# Fitting a nanobody to a helix-turn-helix protein

How does a binder grip a surface where greasy side chains lie among charged ones? It must cover the former without stranding the latter away from water. That is the problem posed by this HTH domain-containing protein from Candidatus Thorarchaeota.

The target sequence: MELDEIKTKTERELRYRRGRSRNYPRFKKLLAKYKEVGEPMSLEDVEKYMGVTHHTLRGYAKDLNMKMIIFTDEEGNRWLAFKEYPK

The starting nanobody: QVQLQESGGGLVQAGGSLRLSCAASGSTSSISVMGWYRQAPGKEREFVAGIFLERLKNYADSVKGRFTISRDNDTVYLQMNSLKPEDTAVYYCAAGRLVGGLFRRDYYYWGQGTQVTVSS

A model of the two together, with the target as the first chain:
Amino acid sequence: MELDEIKTKTERELRYRRGRSRNYPRFKKLLAKYKEVGEPMSLEDVEKYMGVTHHTLRGYAKDLNMKMIIFTDEEGNRWLAFKEYPK
Amino acid sequence: QVQLQESGGGLVQAGGSLRLSCAASGSTSSISVMGWYRQAPGKEREFVAGIFLERLKNYADSVKGRFTISRDNDTVYLQMNSLKPEDTAVYYCAAGRLVGGLFRRDYYYWGQGTQVTVSS
């Protein structure tokens, strides 16, 4: 592995850890509030609030044993919900 | 305008069952969210169950596996099995439509509530 490739891989790993360190606790608070409120959330608003795409959010949810569900209403708005995986 | 009328509350022994009903009337064509909340004395009103766009059913953790929400046209039902004293509360029916924003209530109409009392 060339020196430039090692540096690039290390930088990606560090950026990932910093991002997760900031956002994973924030996602846990979001999920706790979702469970309290019980209502689907606008996908676009969640992505804006979290500063990440739903691909990252799906990873966080999986780590918490939660299935992320995205669905679309008749007007084309996308909604986000979570359910526990079946045992 | 939408009016909501709950029914089916009452007194029941622990381990028993009740079925709540809520009939919506008036301008009901825009209702895409229906659900149930409850409030015990001295506590905040809490989410119990909701049905969203006739597709997604959601339940509070404290009632999962015991309560079942269903909808038939403009009537929503809550089947409550294996009732516990801590389920004692006034149960409110709610209806509305999904709106944008985070952590906003999507319910614009509320019933007057029906008392559920579970004795030991």
């Amino acid at each position: 592995m060339e020196l430039d490739e090692i540096k690039t891989k290390t930088e990606r790993e560090l950026r990932y850890r910093r991002g997760r360190s900031r956002n994973y606790p924030r996602f846990k608070k979001l999920l706790a509030k979702y469970k309290e409120v019980g209502e689907p959330m606008s996908l676009e608003d969640v992505e804006k609030y979290m500063g990440v795409t739903h691909h990252t959010l799906r990873g966080y949810a999986k780590d918490l044993n939660m299935k992320m569900i995205i669905f679309t209403d008749e007007e084309g708005n996308r909604w986000l919900a979570f359910k526990e995986y079946p045992k | 305008q939408v009016q909501l009328q709950e029914s089916g509350g009452g007194l029941v022994q622990a381990g028993g069952s009740l079925r709540l009903s809520c009939a919506a009337s008036g301008s009901t064509s825009s209702i895409s969210v229906m659900g149930w909340y409850r409030q015990a004395p001295g506590k905040e009103r809490e989410f119990v169950a909701g049905i969203f766009l006739e597709r997604l059913k959601n339940y509070a953790d404290s009632v999962k596996g015991r309560f079942t929400i269903s909808r038939d046209n403009d009537t929503v039902y809550l089947q409550m099995n294996s009732l516990k004293p801590e389920d004692t509360a006034v149960y409110y029916c709610a209806a509305g439509r999904l709106v944008g924003g985070l952590f906003r209530r999507d319910y614009y109409y509320w019933g007057q509530g029906t008392q559920v009392t579970v004795s030991s």

The structures and binding effects here, however plausible, are computed rather than measured. Numbering runs sequentially along each chain, with no antibody scheme. Every edit is to the binder, whose loops CDR2 and CDR3 face the site.

## CDR3 and the target's helices

The first round changes Leu56 to Trp and Phe103 to Met. Leu56, in CDR2, touches the target's Phe71, while Phe103, in CDR3, lies against its Leu30, Lys33, Val37 and Met41. What is the verdict? Detrimental, by prediction, so the start remains the running best. No reliable pose emerges; perhaps flexible methionine replaces the ring poorly.

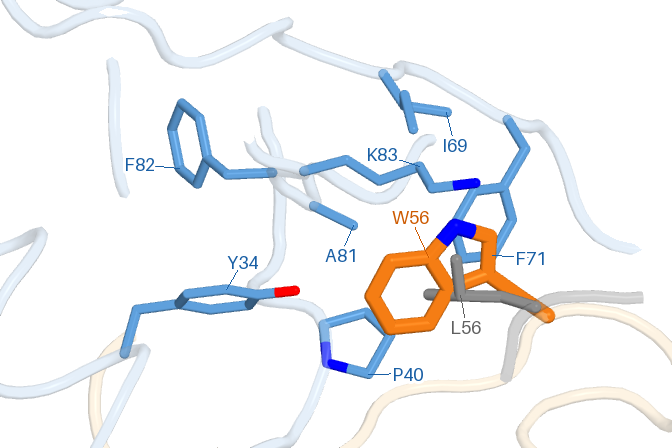
Leu56 to Trp, old side chain gray and new orange, with the target's Pro40, Phe71 and Lys83 in blue. These views use one predicted model apiece and draw its polar contacts as dashes; the text goes by what most predictions agree on, which may be fewer bonds.

Next, CDR3 takes Arg97 to Asn and Leu102 to Thr. Arg97 grazes the target's Glu75, and Leu102 meets its Met41, Asp45, Val46 and Tyr49. How does this variant fare? Far worse in the prediction. Its placement is uncertain, but losing both greasy surface and a positive charge could matter.

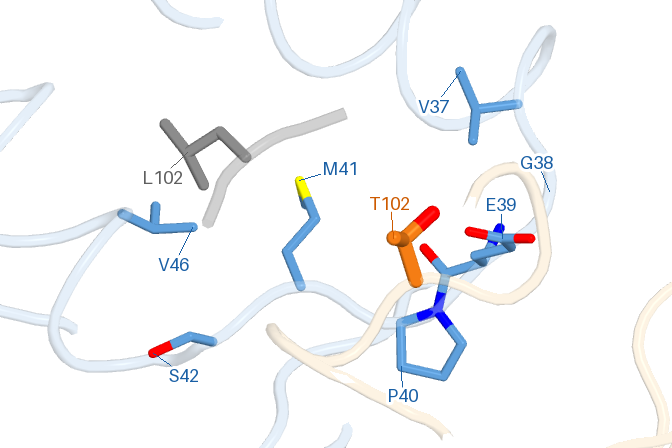
Leu102 to Thr, overlaid on the earlier pose, near the target's Met41 and Val46.

Does Leu56 to Phe with Phe103 to Gly, at the first round's positions, outperform the running best? No, it is predicted to underperform badly. No dependable contacts appear, though glycine presumably leaves the helical patch uncovered.

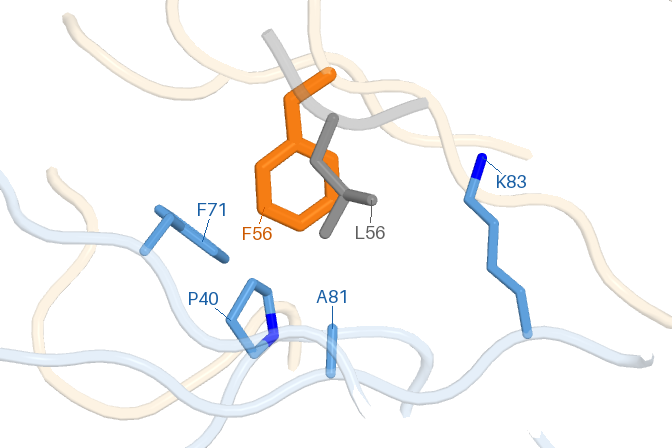
Leu56 to Phe, overlaid on the earlier pose, near the target's Pro40 and Phe71.

Now Leu102 to Tyr, beside the target's Met41, joins Asp106 to Glu, at a CDR3 position with no lasting contact. The verdict? A predicted loss, with no settled pose. Leucine may fit this spot better than either a larger or a smaller polar residue.

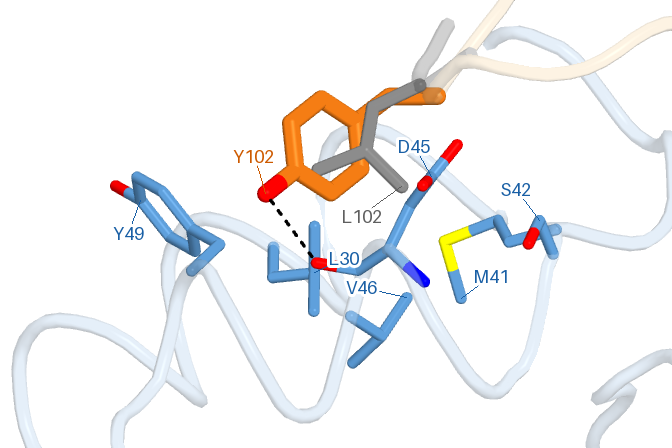
Leu102 to Tyr near the target's Met41, Asp45, Val46 and Tyr49.

## CDR3 around the target's Trp79

Leu98 rests on the target's Pro40 and Trp79, and Gly100 brushes its Asp45 and Trp79. How does Leu98 to Tyr with Gly100 to Val fare? Much worse, as computed. The pose is unresolved, but both edits add bulk and might crowd the loop.

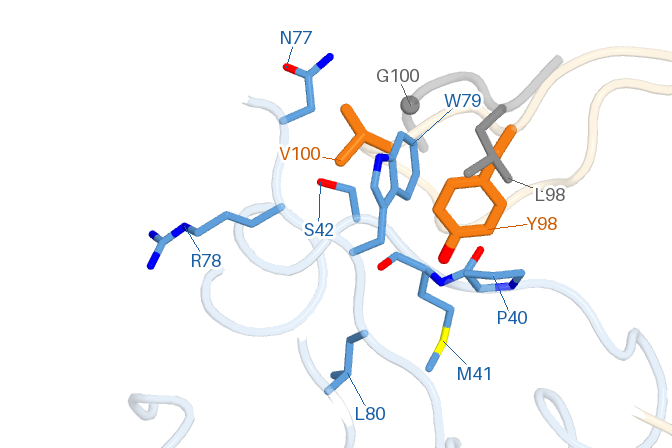
Leu98 to Tyr and Gly100 to Val, overlaid on the earlier pose, near the target's Pro40 and Trp79.

Does Leu98 to Ser, paired with Phe103 to Tyr on the helical patch, beat the running best? No, it is predicted to fall far short. The binder cannot be placed reliably; both edits may put hydroxyls where hydrocarbon is preferred.

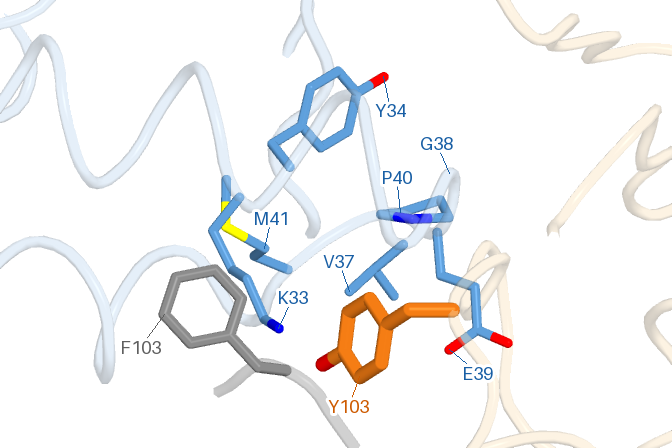
Phe103 to Tyr, overlaid on the earlier pose, near the target's Lys33, Val37 and Met41.

Gly101 hydrogen-bonds through its backbone to the target's Asp45, whereas Tyr107 has no regular partner. What is the verdict on Gly101 to Tyr with Tyr107 to Leu? Strongly detrimental in the prediction, with no clear pose. Glycine permits unusual backbone angles, which that bond may need.

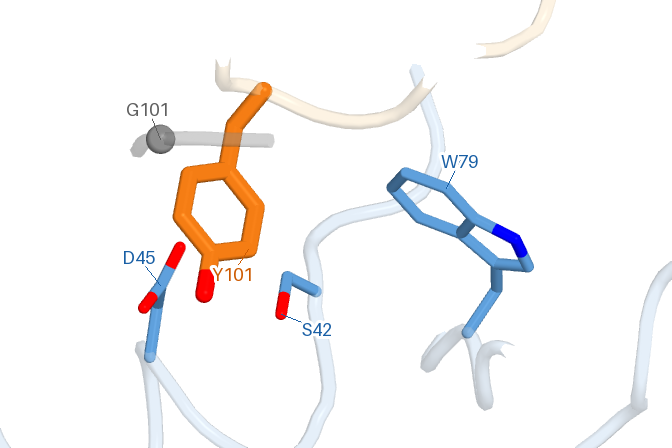
Gly101 to Tyr, overlaid on the earlier pose, near the target's Asp45 and Trp79.

How does the binder fare with Gly100 to Pro, at the edge of the target's Trp79, and Tyr107 to Phe? Far worse, by prediction. The contacts are undetermined, but proline's rigid ring could distort the turn.

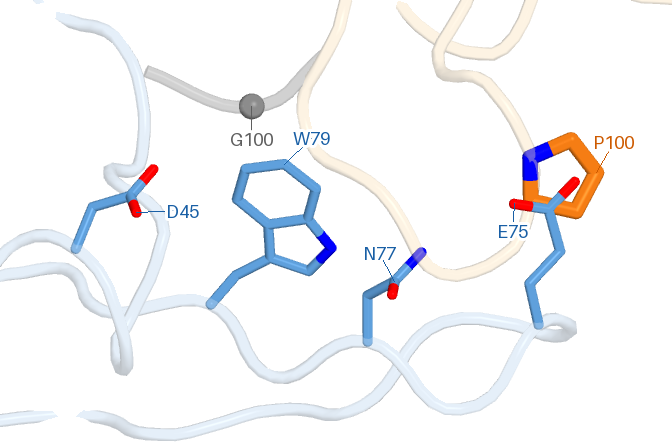
Gly100 to Pro, overlaid on the earlier pose, near the target's Asp45 and Trp79.

Leu98 to Ser returns, now with Tyr107 to Ala. Does this outperform the running best? No, predicted binding drops sharply, and no trustworthy pose results. Serine probably covers too little of the target's Pro40 and Trp79, though Tyr107 might also support the loop.

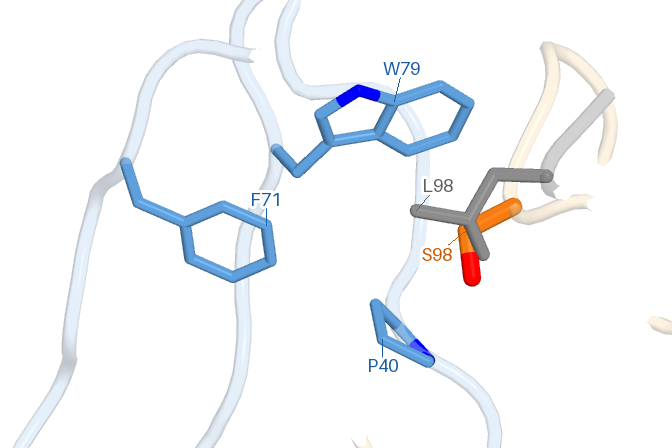
Leu98 to Ser near the target's Pro40, Phe71 and Trp79.

## CDR2 and the target's strands and loop

Leu53, in CDR2, leans on the target's Phe71 and Asp73. The verdict on Leu53 to Val with Asp106 to Glu? Unfavorable, as modelled. With the pose in doubt, valine's shorter reach is only one possible cause.

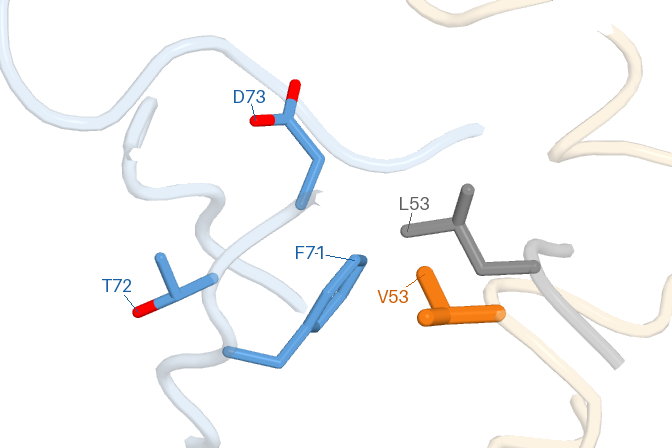
Leu53 to Val near the target's Phe71, Thr72 and Asp73.

Asn58 hydrogen-bonds to the target's Tyr34 and Gly38 backbone. How does Asn58 to Trp fare alongside Phe103 to Ser? Much worse in the prediction. No firm pose is found, plausibly because a polar anchor and a greasy one vanish together.

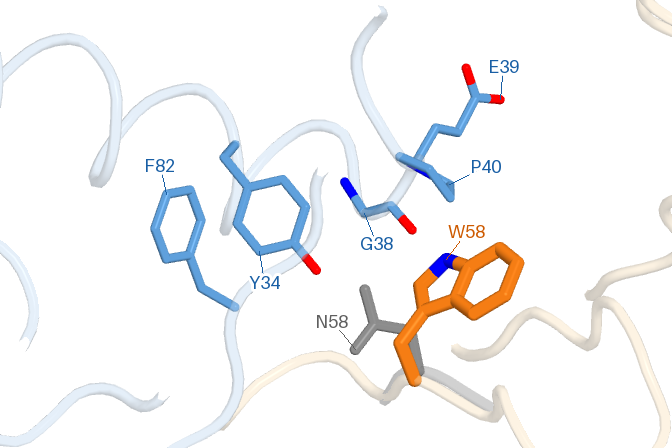
Asn58 to Trp, overlaid on the earlier pose, near the target's Tyr34 and Gly38.

Phe52 lies across the target's Gly38, Glu39 and Pro40. Does Phe52 to Leu with Phe103 to Met improve on the running best? No, it is computed to trail far behind, without a credible pose. Flat rings may suit both surfaces better than aliphatic chains.

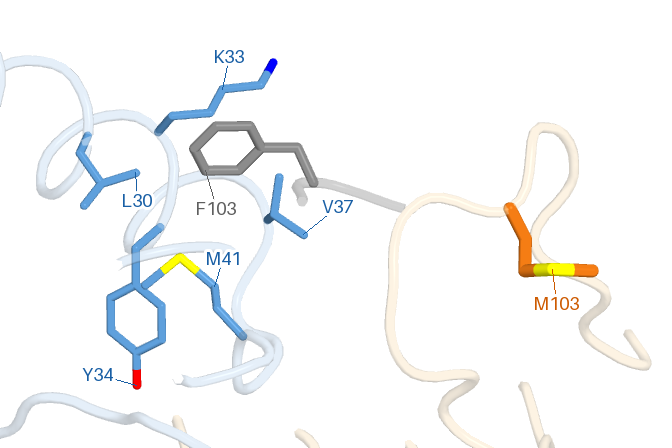
Phe103 to Met, overlaid on the earlier pose, near the target's Leu30, Val37 and Met41.

What is the verdict on Phe52 to Ile with Leu53 to Phe, which shifts the ring from the target's Pro40 toward its Phe71? A large predicted loss. Placement is again unclear, but the suspicion that position 52 needs its ring grows.

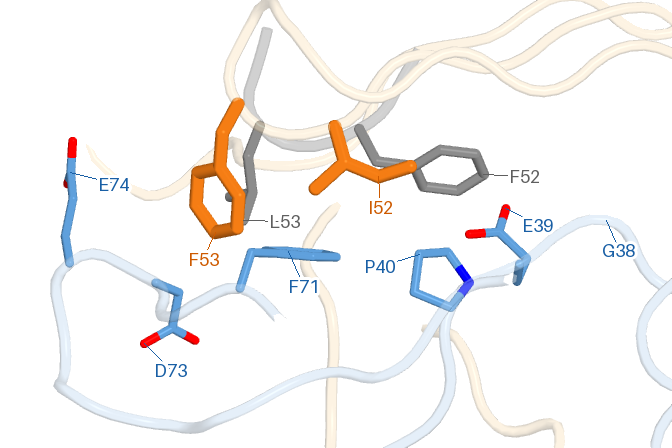
Phe52 to Ile and Leu53 to Phe near the target's Pro40, Phe71 and Asp73.

Still from the starting design, Leu53 to Tyr comes with Lys57 to Ile. The backbone of Lys57 hydrogen-bonds to the target's Lys83. How does this pair fare? Better, by prediction, and both edits enter the running best. Tyr53 keeps leucine's partners, and Ile57 keeps the backbone bond. The binder's Arg55 now reaches the target's Phe71, and Leu56 gains its Pro40. Tyrosine may suit this half-greasy, half-acidic spot, or removing a charge near the target's Lys83 may help.

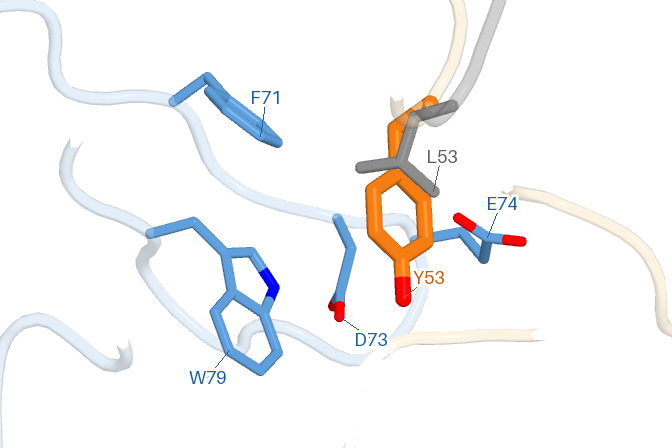
Leu53 to Tyr near the target's Phe71, Asp73 and Trp79.

Leu56 now touches the target's Pro40, Phe71, Ala81 and Lys83, while Asp106 remains unpartnered. Does Leu56 to Phe with Asp106 to Ser outperform the running best? Yes, it is predicted to, and both edits are kept. Phe56 trades the target's Phe71 for Ile69, and Ser106 hydrogen-bonds to the target's Glu39 through backbone and side chain. CDR3 gains packing, although Ile57 loses its bond and Asn58 lets go of the target's Tyr34. Serine likely suits Glu39 better than an acid does. The third round's loss may therefore stem from Gly103, though the background differs.

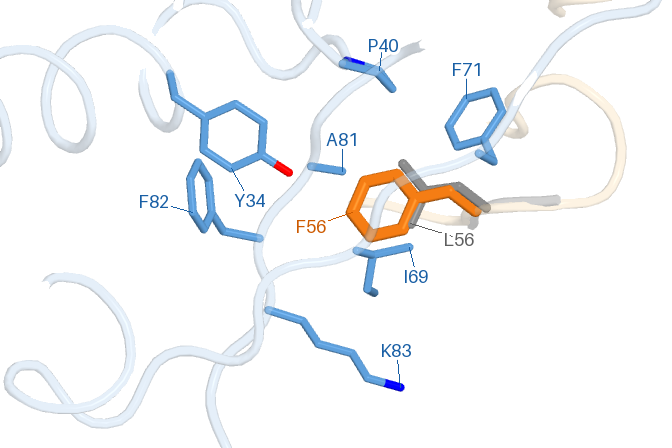
Leu56 to Phe near the target's Pro40, Ile69, Ala81 and Lys83.

Arg55 rests against the target's Phe71, and Asn58 still bonds to its Gly38 backbone. The verdict on Arg55 to Val with Asn58 to Leu? Strongly detrimental, as computed, so neither is kept. Val55 hardly reaches Phe71, while Leu58 contacts the target's Tyr34, Glu39, Pro40 and Lys83. Tyr53 and Ile57 gain hydrogen bonds, but Phe47, Leu98 and Phe103 each lose a contact. The new packing apparently cannot repay these losses and the missing Gly38 bond.

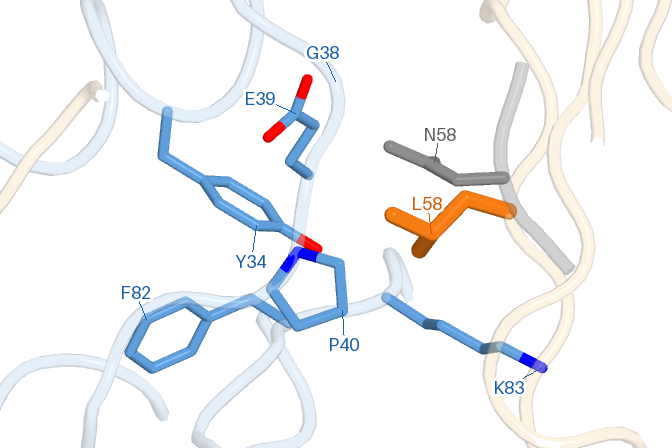
Asn58 to Leu near the target's Tyr34, Gly38, Pro40 and Lys83.

## What the target asks for

The best design carries Tyr53, Phe56, Ile57 and Ser106. It is predicted to bind far better than the start, with moderate confidence in its interface.

Its sequence: QVQLQESGGGLVQAGGSLRLSCAASGSTSSISVMGWYRQAPGKEREFVAGIFYERFINYADSVKGRFTISRDNDTVYLQMNSLKPEDTAVYYCAAGRLVGGLFRRSYYYWGQGTQVTVSS

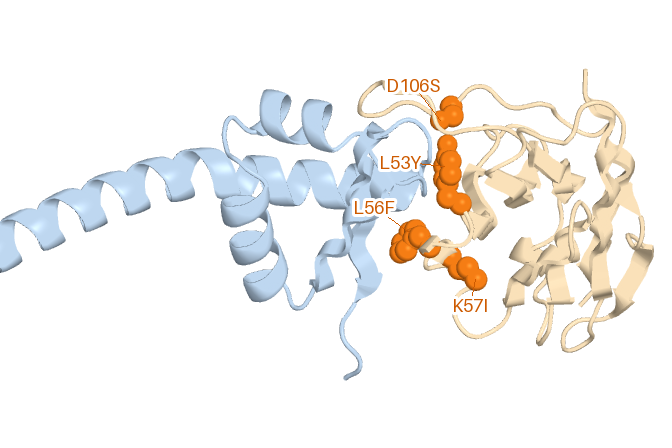
The final complex, target pale blue and binder pale orange, with changed side chains as orange spheres.

Because edits come in pairs, individual preferences remain inferences. The predictions favor rings at binder positions 52, 53, 56 and 103, covering the target's Pro40, Phe71, Ile69 and Leu30 respectively. They favor leucine at 98 against the target's Trp79 and at 102 against its Met41 and Tyr49, with glycines at 100 and 101 between them.

Polar partners complete the modelled fit. The binder's Asn58 meets the target's Gly38, Arg97 pairs with its Glu74 and Glu75, and Ser106, Tyr108 and framework Tyr37 bond to its Glu39. The predictions argue against shrinking the greasy anchors, filling in the glycines, making position 58 hydrophobic or leaving an acid at 106.